Side-chain changes in a minibinder against an Lsr2 family protein

Target, an Lsr2 family protein from Parenemella sanctibonifatiensis (possibly one domain of it): MAQRMHIILEDDIDGSKASHTIQFSVDGTAYEIDLNDSNEVKFREAMAQWIGHARKLPAGAAPTTKRSKRSRQTIGTPDTVVRAWAQSNGIEVSERGRVSREVRERYEAAH

Starting binder, 69 residues: PSSAESMRLLRRFFRKMKRALESEGGVDLDELEREYEEIAKKLDDAFRFILQVIYTAFRKALRRKLASS

Computed backbone of the complex, before any changes:
Amino acid sequence: MAQRMHIILEDDIDGSKASHTIQFSVDGTAYEIDLNDSNEVKFREAMAQWIGHARKLPAGAAPTTKRSKRSRQTIGTPDTVVRAWAQSNGIEVSERGRVSREVRERYEAAH
Amino acid sequence: PSSAESMRLLRRFFRKMKRALESEGGVDLDELEREYEEIAKKLDDAFRFILQVIYTAFRKALRRKLASS
């Protein structure tokens, strides 16, 4: 029987086509779930509310974006825009070179 | 129910799921399902969806464990 590769992720909640695999831990137990775009967004939004009720962990081990070095969203805002905002808000920035990660994170938190 | 009470209910249920995954013995899925449903009734929509996702992931992990033993 000729076999065509049909690797389709199915959303574990509703059985639709999934596009995300999410790994997480609860009380030291690792889990994995496949979600479509809608359920992934819904899960992130619900997690944000959950986090608001929990004690925060120290920063530094896992930035708010899991891939802070390659976050497309941090790259999407030009340094000139971020620098101008920082200068307007009295935040110390260089007039030349790139904007520091700390300054960019402050910009994104405010926006 | 308050958000703190919701967190306590979820944490207790999560520990029960953890014990089920760690147990060498059989898991009473009917009892777990009943507890899941009772807790889900008490939660707001956001916490309920989180419970649904985690319970679904638990069922997937349990199925994988049983298939390997």
């Amino acid at each position: 029987m000729a076999q065509r590769m049909h690797i389709i992720l199915e959303d574990d909640i509703d059985g639709s086509k999934a596009s995300h695999t999410i790994q997480f831990s609860v009380d030291g137990t690792a889990y994995e779930i496949d979600l479509n775009d809608s359920n992934e967004v819904k899960f992130r939004e619900a997690m944000a509310q959950w986090i608001g009720h929990a004690r925060k962990l120290p920063a530094g081990a896992a930035p708010t974006t899991k891939r802070s070095k390659r976050s497309r969203q941090t790259i999407g805002t030009p340094d000139t825009v971020v620098r101008a905002w920082a200068q307007s808000n009295g935040i110390e920035v260089s007039e030349r070179g790139r904007v520091s990660r700390e300054v960019r994170e402050r910009y994104e938190a405010a926006h | 129910p308050s958000s703190a009470e919701s967190m306590r209910l979820l944490r207790r249920f999560f520990r029960k799921m953890k014990r089920a995954l760690e147990s060498e013995g059989g898991v009473d899925l009917d009892e777990l399902e009943r507890e899941y449903e009772e807790i889900a009734k008490k939660l707001d929509d956001a916490f309920r969806f989180i419970l649904q996702v985690i319970y679904t992931a638990f069922r997937k992990a349990l199925r994988r464990k049983l298939a390997s033993s």

The site combined a target helix (F43, A46, M47, W50, H53) with neighbouring strands (F24, V26, Y31, I33) and the loop residue I13. The target's acidic D12, D27, E32, D34 and E45 bordered this mostly hydrophobic surface. Binder helix 3 lay across it, while binder helix 1 met target W50 and the stretch from V26 to Y31.

All structures and binding outcomes here were computed predictions, not measurements. Each mutant was built on the best design so far, called the template. Target residues are marked as such, and all others belong to the binder.

1. A46M/F47Y changed two neighbours on helix 3. A46 had only grazed target A46 and Q49, while F47 had rested on target W50 and H53. The predicted interface was likely about as good as the template's, so neither change was kept. M46 made fuller contact with target A46 and Q49, but Y47 only brushed its two partners. A small gain may have offset a small loss.

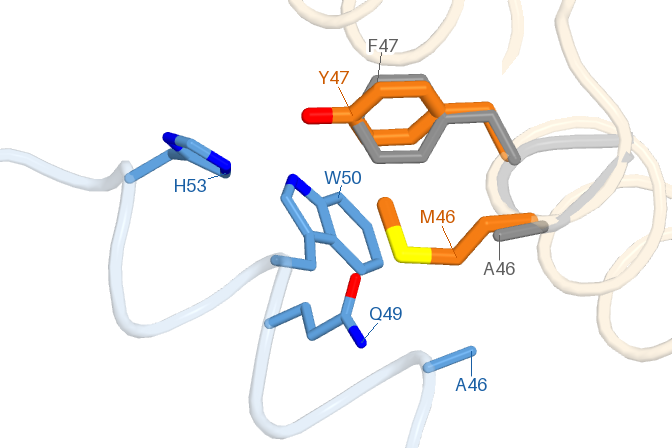
A46M/F47Y beside target A46, Q49, W50 and H53, with the old binder laid onto the new pose, old side chains gray, new ones orange and target residues blue. Each close-up shows one of several predicted models, with close polar atoms joined by dashes; the text goes by what most predictions agree on, which may be fewer bonds.

2. I54V/K60R altered I54, which had sat against target F24 and V26, and K60, which had formed salt bridges with target D12 and D34. The modelled complex held together about as before, and the template stayed. V54 lost target V26, V53 picked up target F24, and R60 kept both bridges while adding target E32. Either positive side chain seemed to suit this acidic patch.

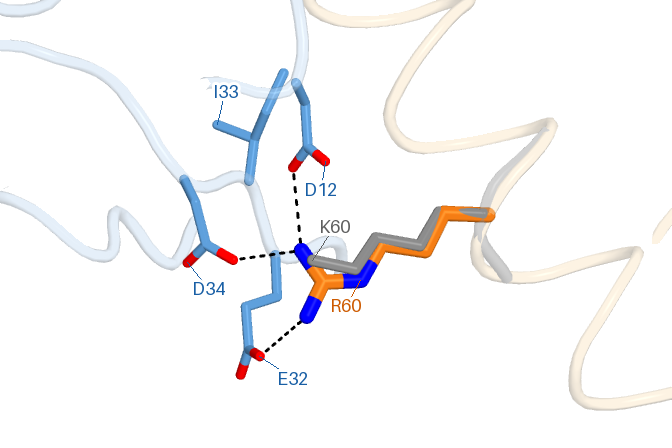
K60R with target D12, E32, I33 and D34.

3. M7I/R15L/A57V involved both contacting helices. M7 had leaned on target W50, R15 had scarcely reached target D27, and A57 had nestled against target F24, Y31 and I33. Predicted affinity declined relative to the template, and the mutant was dropped. No reliable bound arrangement emerged. Valine may have been too bulky where alanine approached the strands, although the other changes could have contributed.

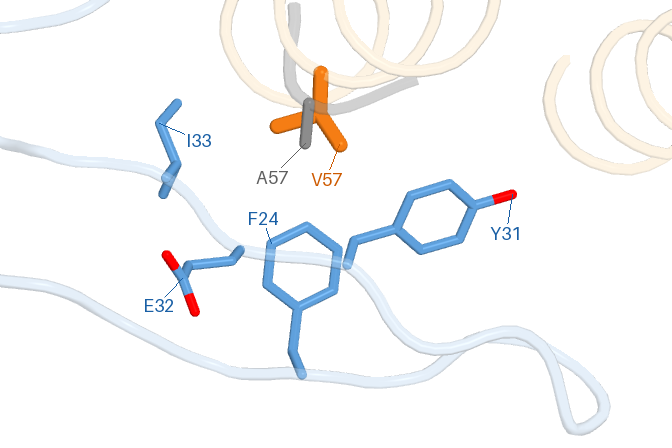
A57V with target F24, Y31, E32 and I33.

4. K18A/I54A/K60A trimmed three side chains. K18 had hydrogen-bonded to the backbone of target D27, I54 had covered target F24 and V26, and K60 had paired with target D12 and D34. Predicted binding went down, so the template was unchanged. The binder could not be placed with confidence. Removing polar anchors and hydrophobic bulk together was probably too costly, but their shares could not be separated.

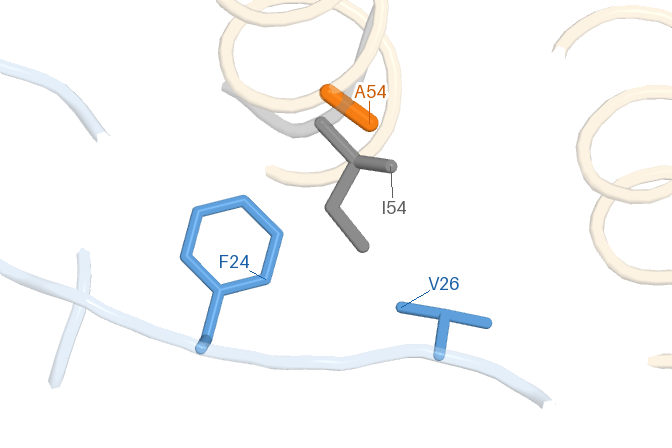
I54A with target F24 and V26.

5. F47T/T56E replaced the ring lying on target W50 and H53 and a threonine touching target D12, I13 and I33. The binding prediction was essentially no change, and the template stood. T47 retained target W50, E56 retained target I13, and F58 gained contact with target Y31. Neither original side chain appeared essential.

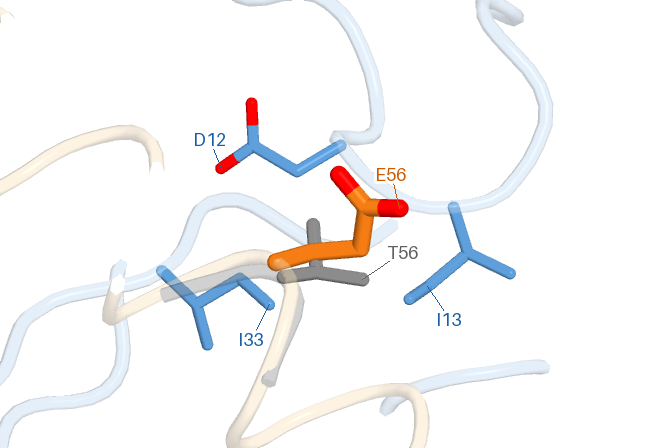
T56E with target D12, I13 and I33.

6. I50L/I54V reshaped the middle of helix 3, where I50 had contacted target A46, M47 and W50, and I54 target F24 and V26. The modelled interface was likely better than the template's, and this mutant became the template. L50 reached target F43 as well as M47 and W50, and V54 met target F24, V26 and Y31. F47 also gained target Q49, and V53 target F24. Leucine branches farther from the backbone than isoleucine, which may have fitted the target helix better. I54V had brought no gain in mutant 2, hinting at a role for L50, but neither change was tested alone.

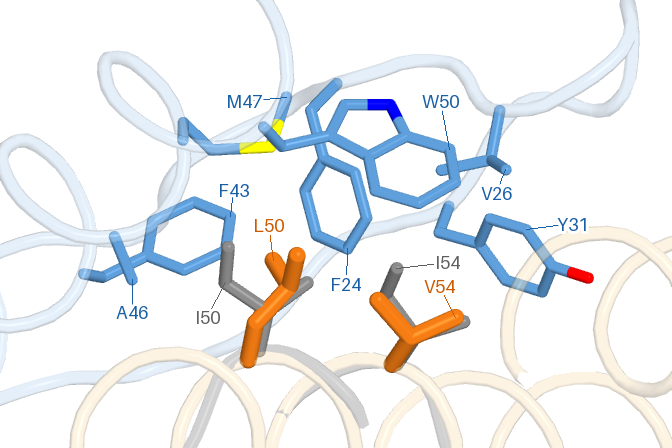
I50L/I54V with target F24, V26, Y31, F43, A46, M47 and W50.

7. A46E/Q52L/S69Q changed an alanine skimming target A46 and Q49, a glutamine against target I13, and a terminal serine with no lasting contact. The complex was predicted to strengthen, and all three changes were carried forward. L52 stayed on target I13, Q69 remained unengaged, and V53 lost target F24. E46 pressed on target A46 but came near the like charge of target E45. A better hydrophobic match between L52 and target I13 was a plausible explanation, though unproven.

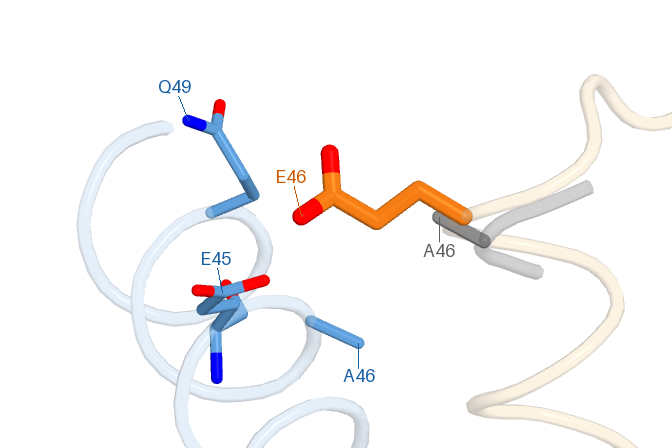
A46E with target E45, A46 and Q49.

8. L10M/K18R made two conservative swaps on helix 1. L10 had lain against target W50, and K18 had bonded to the backbone of target D27. Computed affinity improved over the template, which this mutant replaced. M10 and R18 kept the same partners, so the contacts did not explain the gain. Methionine's flexibility or arginine's broader hydrogen-bonding group might have refined the fit.

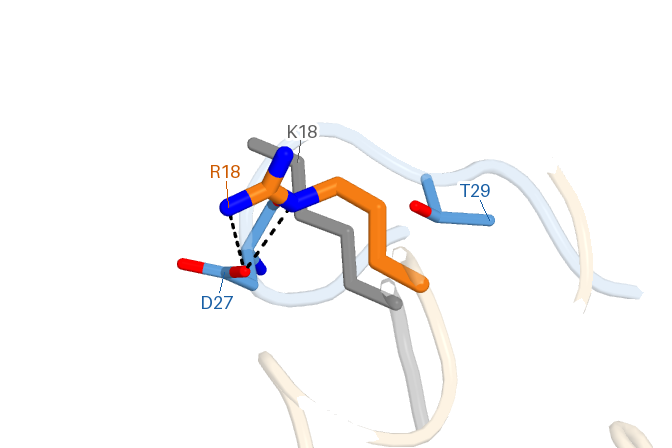
K18R with target D27 and T29.

9. R18M/E46F exchanged the arginine bonded to the backbone of target D27 and the glutamate near target E45. Expected binding went down, and the template was retained. M18 rested on target T29, F46 spread over target E45, A46 and Q49, and V54 gained target Y31. Methionine's side chain cannot donate a hydrogen bond, and that loss may have outweighed the extra packing. This agreed with mutant 4, although F46 could also have been responsible.

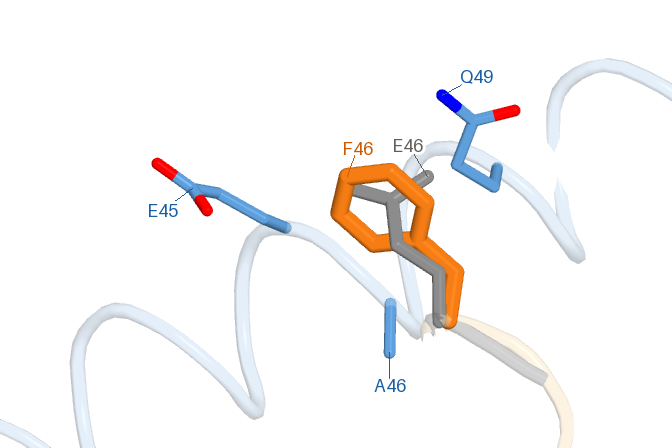
E46F with target E45, A46 and Q49.

10. F47Q/V53A altered F47, then on target Q49 and W50, and V53, which had touched target I13, I33 and F43. The predicted effect on binding was roughly nil, and neither change was adopted. Q47 had no persistent contact, and A53 kept only target F43. T56 lost target I13 and I33, while F49 picked up target I13, perhaps compensating in part. Position 47 again looked tolerant.

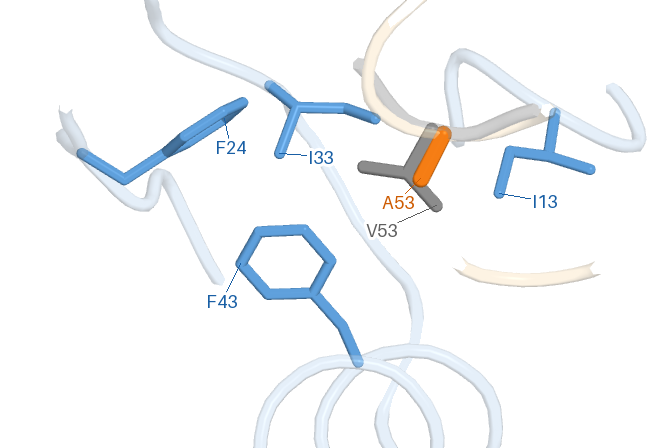
V53A with target I13, F24, I33 and F43.

11. E46R/F49Y/L50F enlarged three residues facing the target helix. E46 had been near target E45, F49 on target N39, K42 and F43, and L50 on target F43, A46, M47 and W50. The computed interface was likely worse than the template's, and the mutant was set aside. R46 met target Q49 without bridging to target E45, and Y49 hydrogen-bonded to target N39. F50 lacked the contact with target A46, and V53 lost target I13. The larger ring at 50 may have nudged helix 3 out of position.

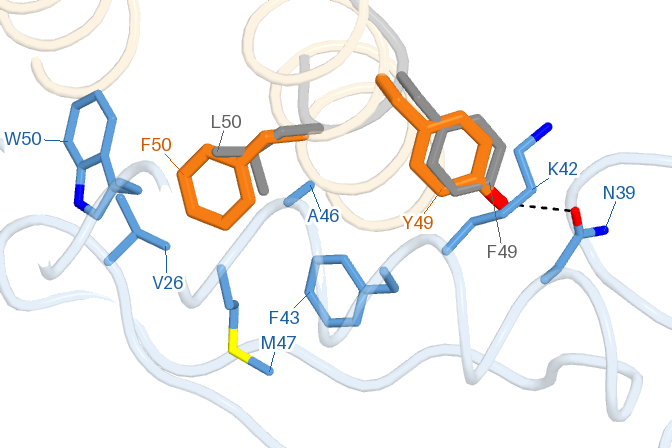
L50F/F49Y with target V26, N39, K42, F43, A46, M47 and W50.

12. T56V/F58M replaced the threonine on target D12, I13 and I33 and a phenylalanine just reaching target Y31. The modelled complex weakened greatly, so the template stayed. V56 kept the same partners and M58 settled on target V26 and Y31, yet F14 lost target W50 and L50 lost target M47. These distant losses suggested a shift in the binder's helices, possibly because F58 had helped brace them. Losing the threonine hydroxyl beside target D12 was another candidate.

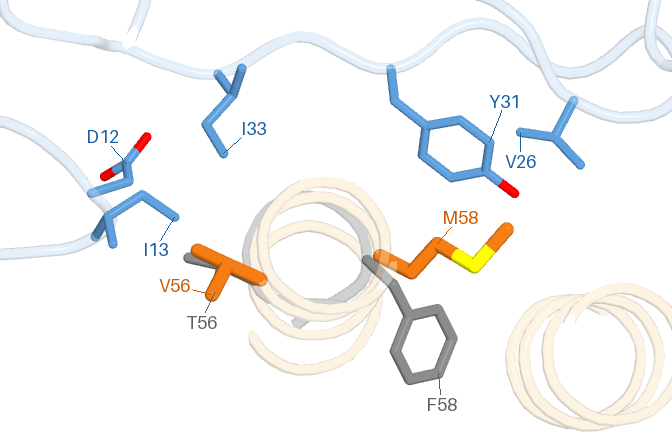
T56V/F58M with target D12, I13, V26, Y31 and I33.

13. V53Q/A57R put longer, polar side chains where V53 had contacted target I13, I33 and F43, and A57 target F24 and Y31. Predicted affinity fell far below the template's, and the mutant was discarded. There was no trustworthy placement to inspect. Crowding and the burial of polar groups against a hydrophobic surface were likely causes.

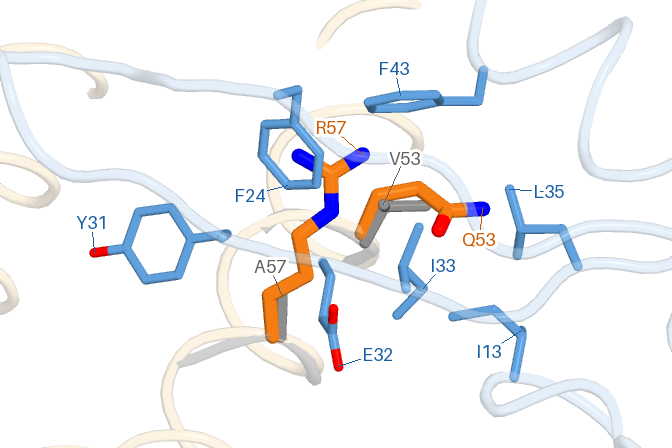
A57R/V53Q laid onto the earlier design's pose, with target I13, F24, Y31, E32, I33, L35 and F43.

14. M10Q/F58L changed the methionine on target W50 and the phenylalanine at the fringe of target Y31. Modelled binding went down sharply, leaving the template in place. Q10 still met target W50 and L58 still grazed target Y31, but M7 lost target A54 and F14 again lost target W50. The resemblance to mutant 12 supported a structural role for F58, though polar glutamine may also have suited the tryptophan poorly.

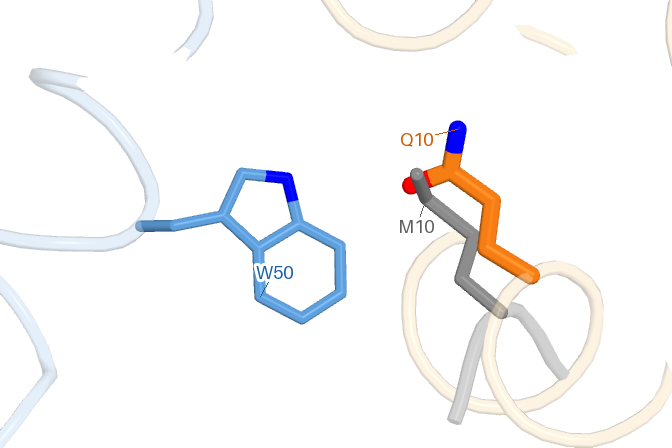
M10Q with target W50.

15. F47A/L50I shortened the residue on target Q49 and W50 and restored isoleucine where leucine had touched target F43, A46, M47 and W50. The binding prediction was a large loss, and neither change was kept. A47 made no stable contact and I50 missed target F43, although V54 gained target V26. Since mutant 10 had tolerated losing the contacts at 47, the return to isoleucine was the stronger suspect, in keeping with mutant 6.

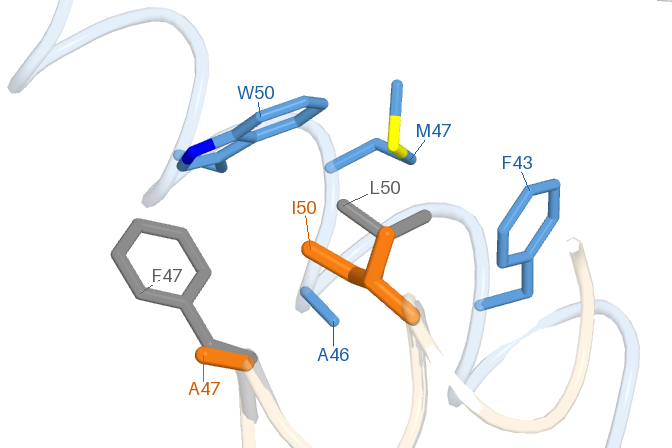
L50I/F47A with target F43, A46, M47 and W50, the old binder laid onto the new pose.

16. F49Q/A57I swapped the ring lying along target N39, K42 and F43 and the alanine against target F24 and Y31. The predicted interface was likely far worse than the template's, so the template remained. No dependable complex was obtained. Every mutant that enlarged A57 had ended this way, suggesting little room there, though each carried other changes and losing F49 could have mattered here.

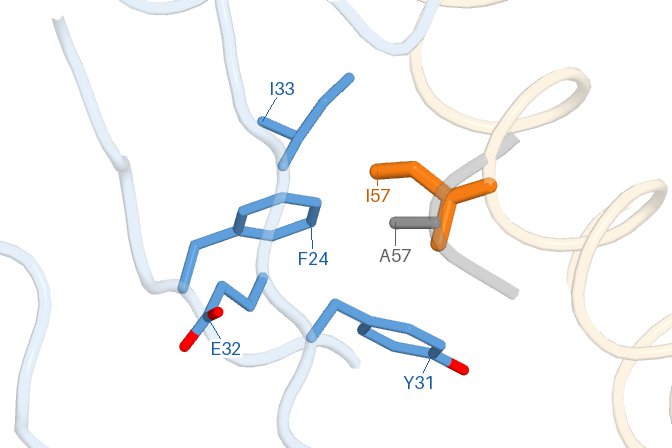
A57I with target F24, Y31, E32 and I33.

The best design overall was mutant 8, which carried L10M/K18R/A46E/I50L/Q52L/I54V/S69Q. It had a confidently modelled interface and was predicted to bind far better than the starting binder.

Its sequence: PSSAESMRLMRRFFRKMRRALESEGGVDLDELEREYEEIAKKLDDEFRFLLLVVYTAFRKALRRKLASQ

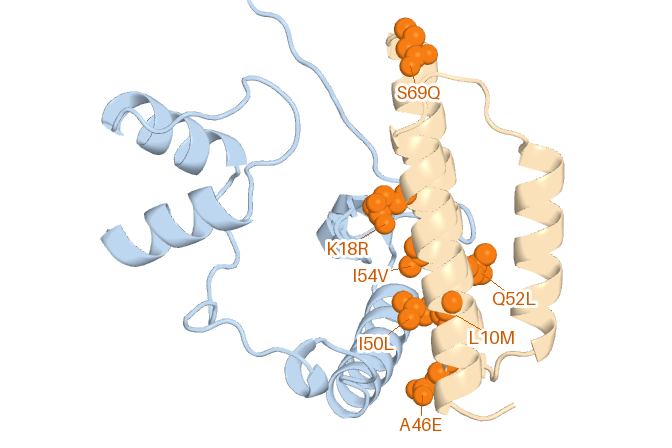
The whole final complex, with the target pale blue, the binder pale orange and side chains that differ from the start as orange spheres.

For this target, the predictions favored a hydrophobic face on helix 3 with closely matched side-chain sizes. Leucine at 50 lay against target F43, M47 and W50, flanked by phenylalanine at 49 and leucine at 52. Compact residues sat at 53 and 54, and alanine at 57 fitted against target F24 and Y31. On helix 1, the nonpolar M7, M10 and F14 gathered around target W50.

At the edges, the predictions favored a hydrogen-bond donor at 18, arginine in the best design, for the backbone of target D27. They also favored positive charge facing the acidic patch, with lysine or arginine at 60 for target D12 and D34, and R64 for target E32. Position 47 accepted several side chains.

The changes to avoid, all inferred from combined mutants, were enlarging A57, putting isoleucine or phenylalanine at 50, placing glutamine at 10, 49 or 53, stripping the polar anchors at 18 and 60, and replacing F58 despite its slight contact with the target. Added contacts alone did not reliably improve predicted binding.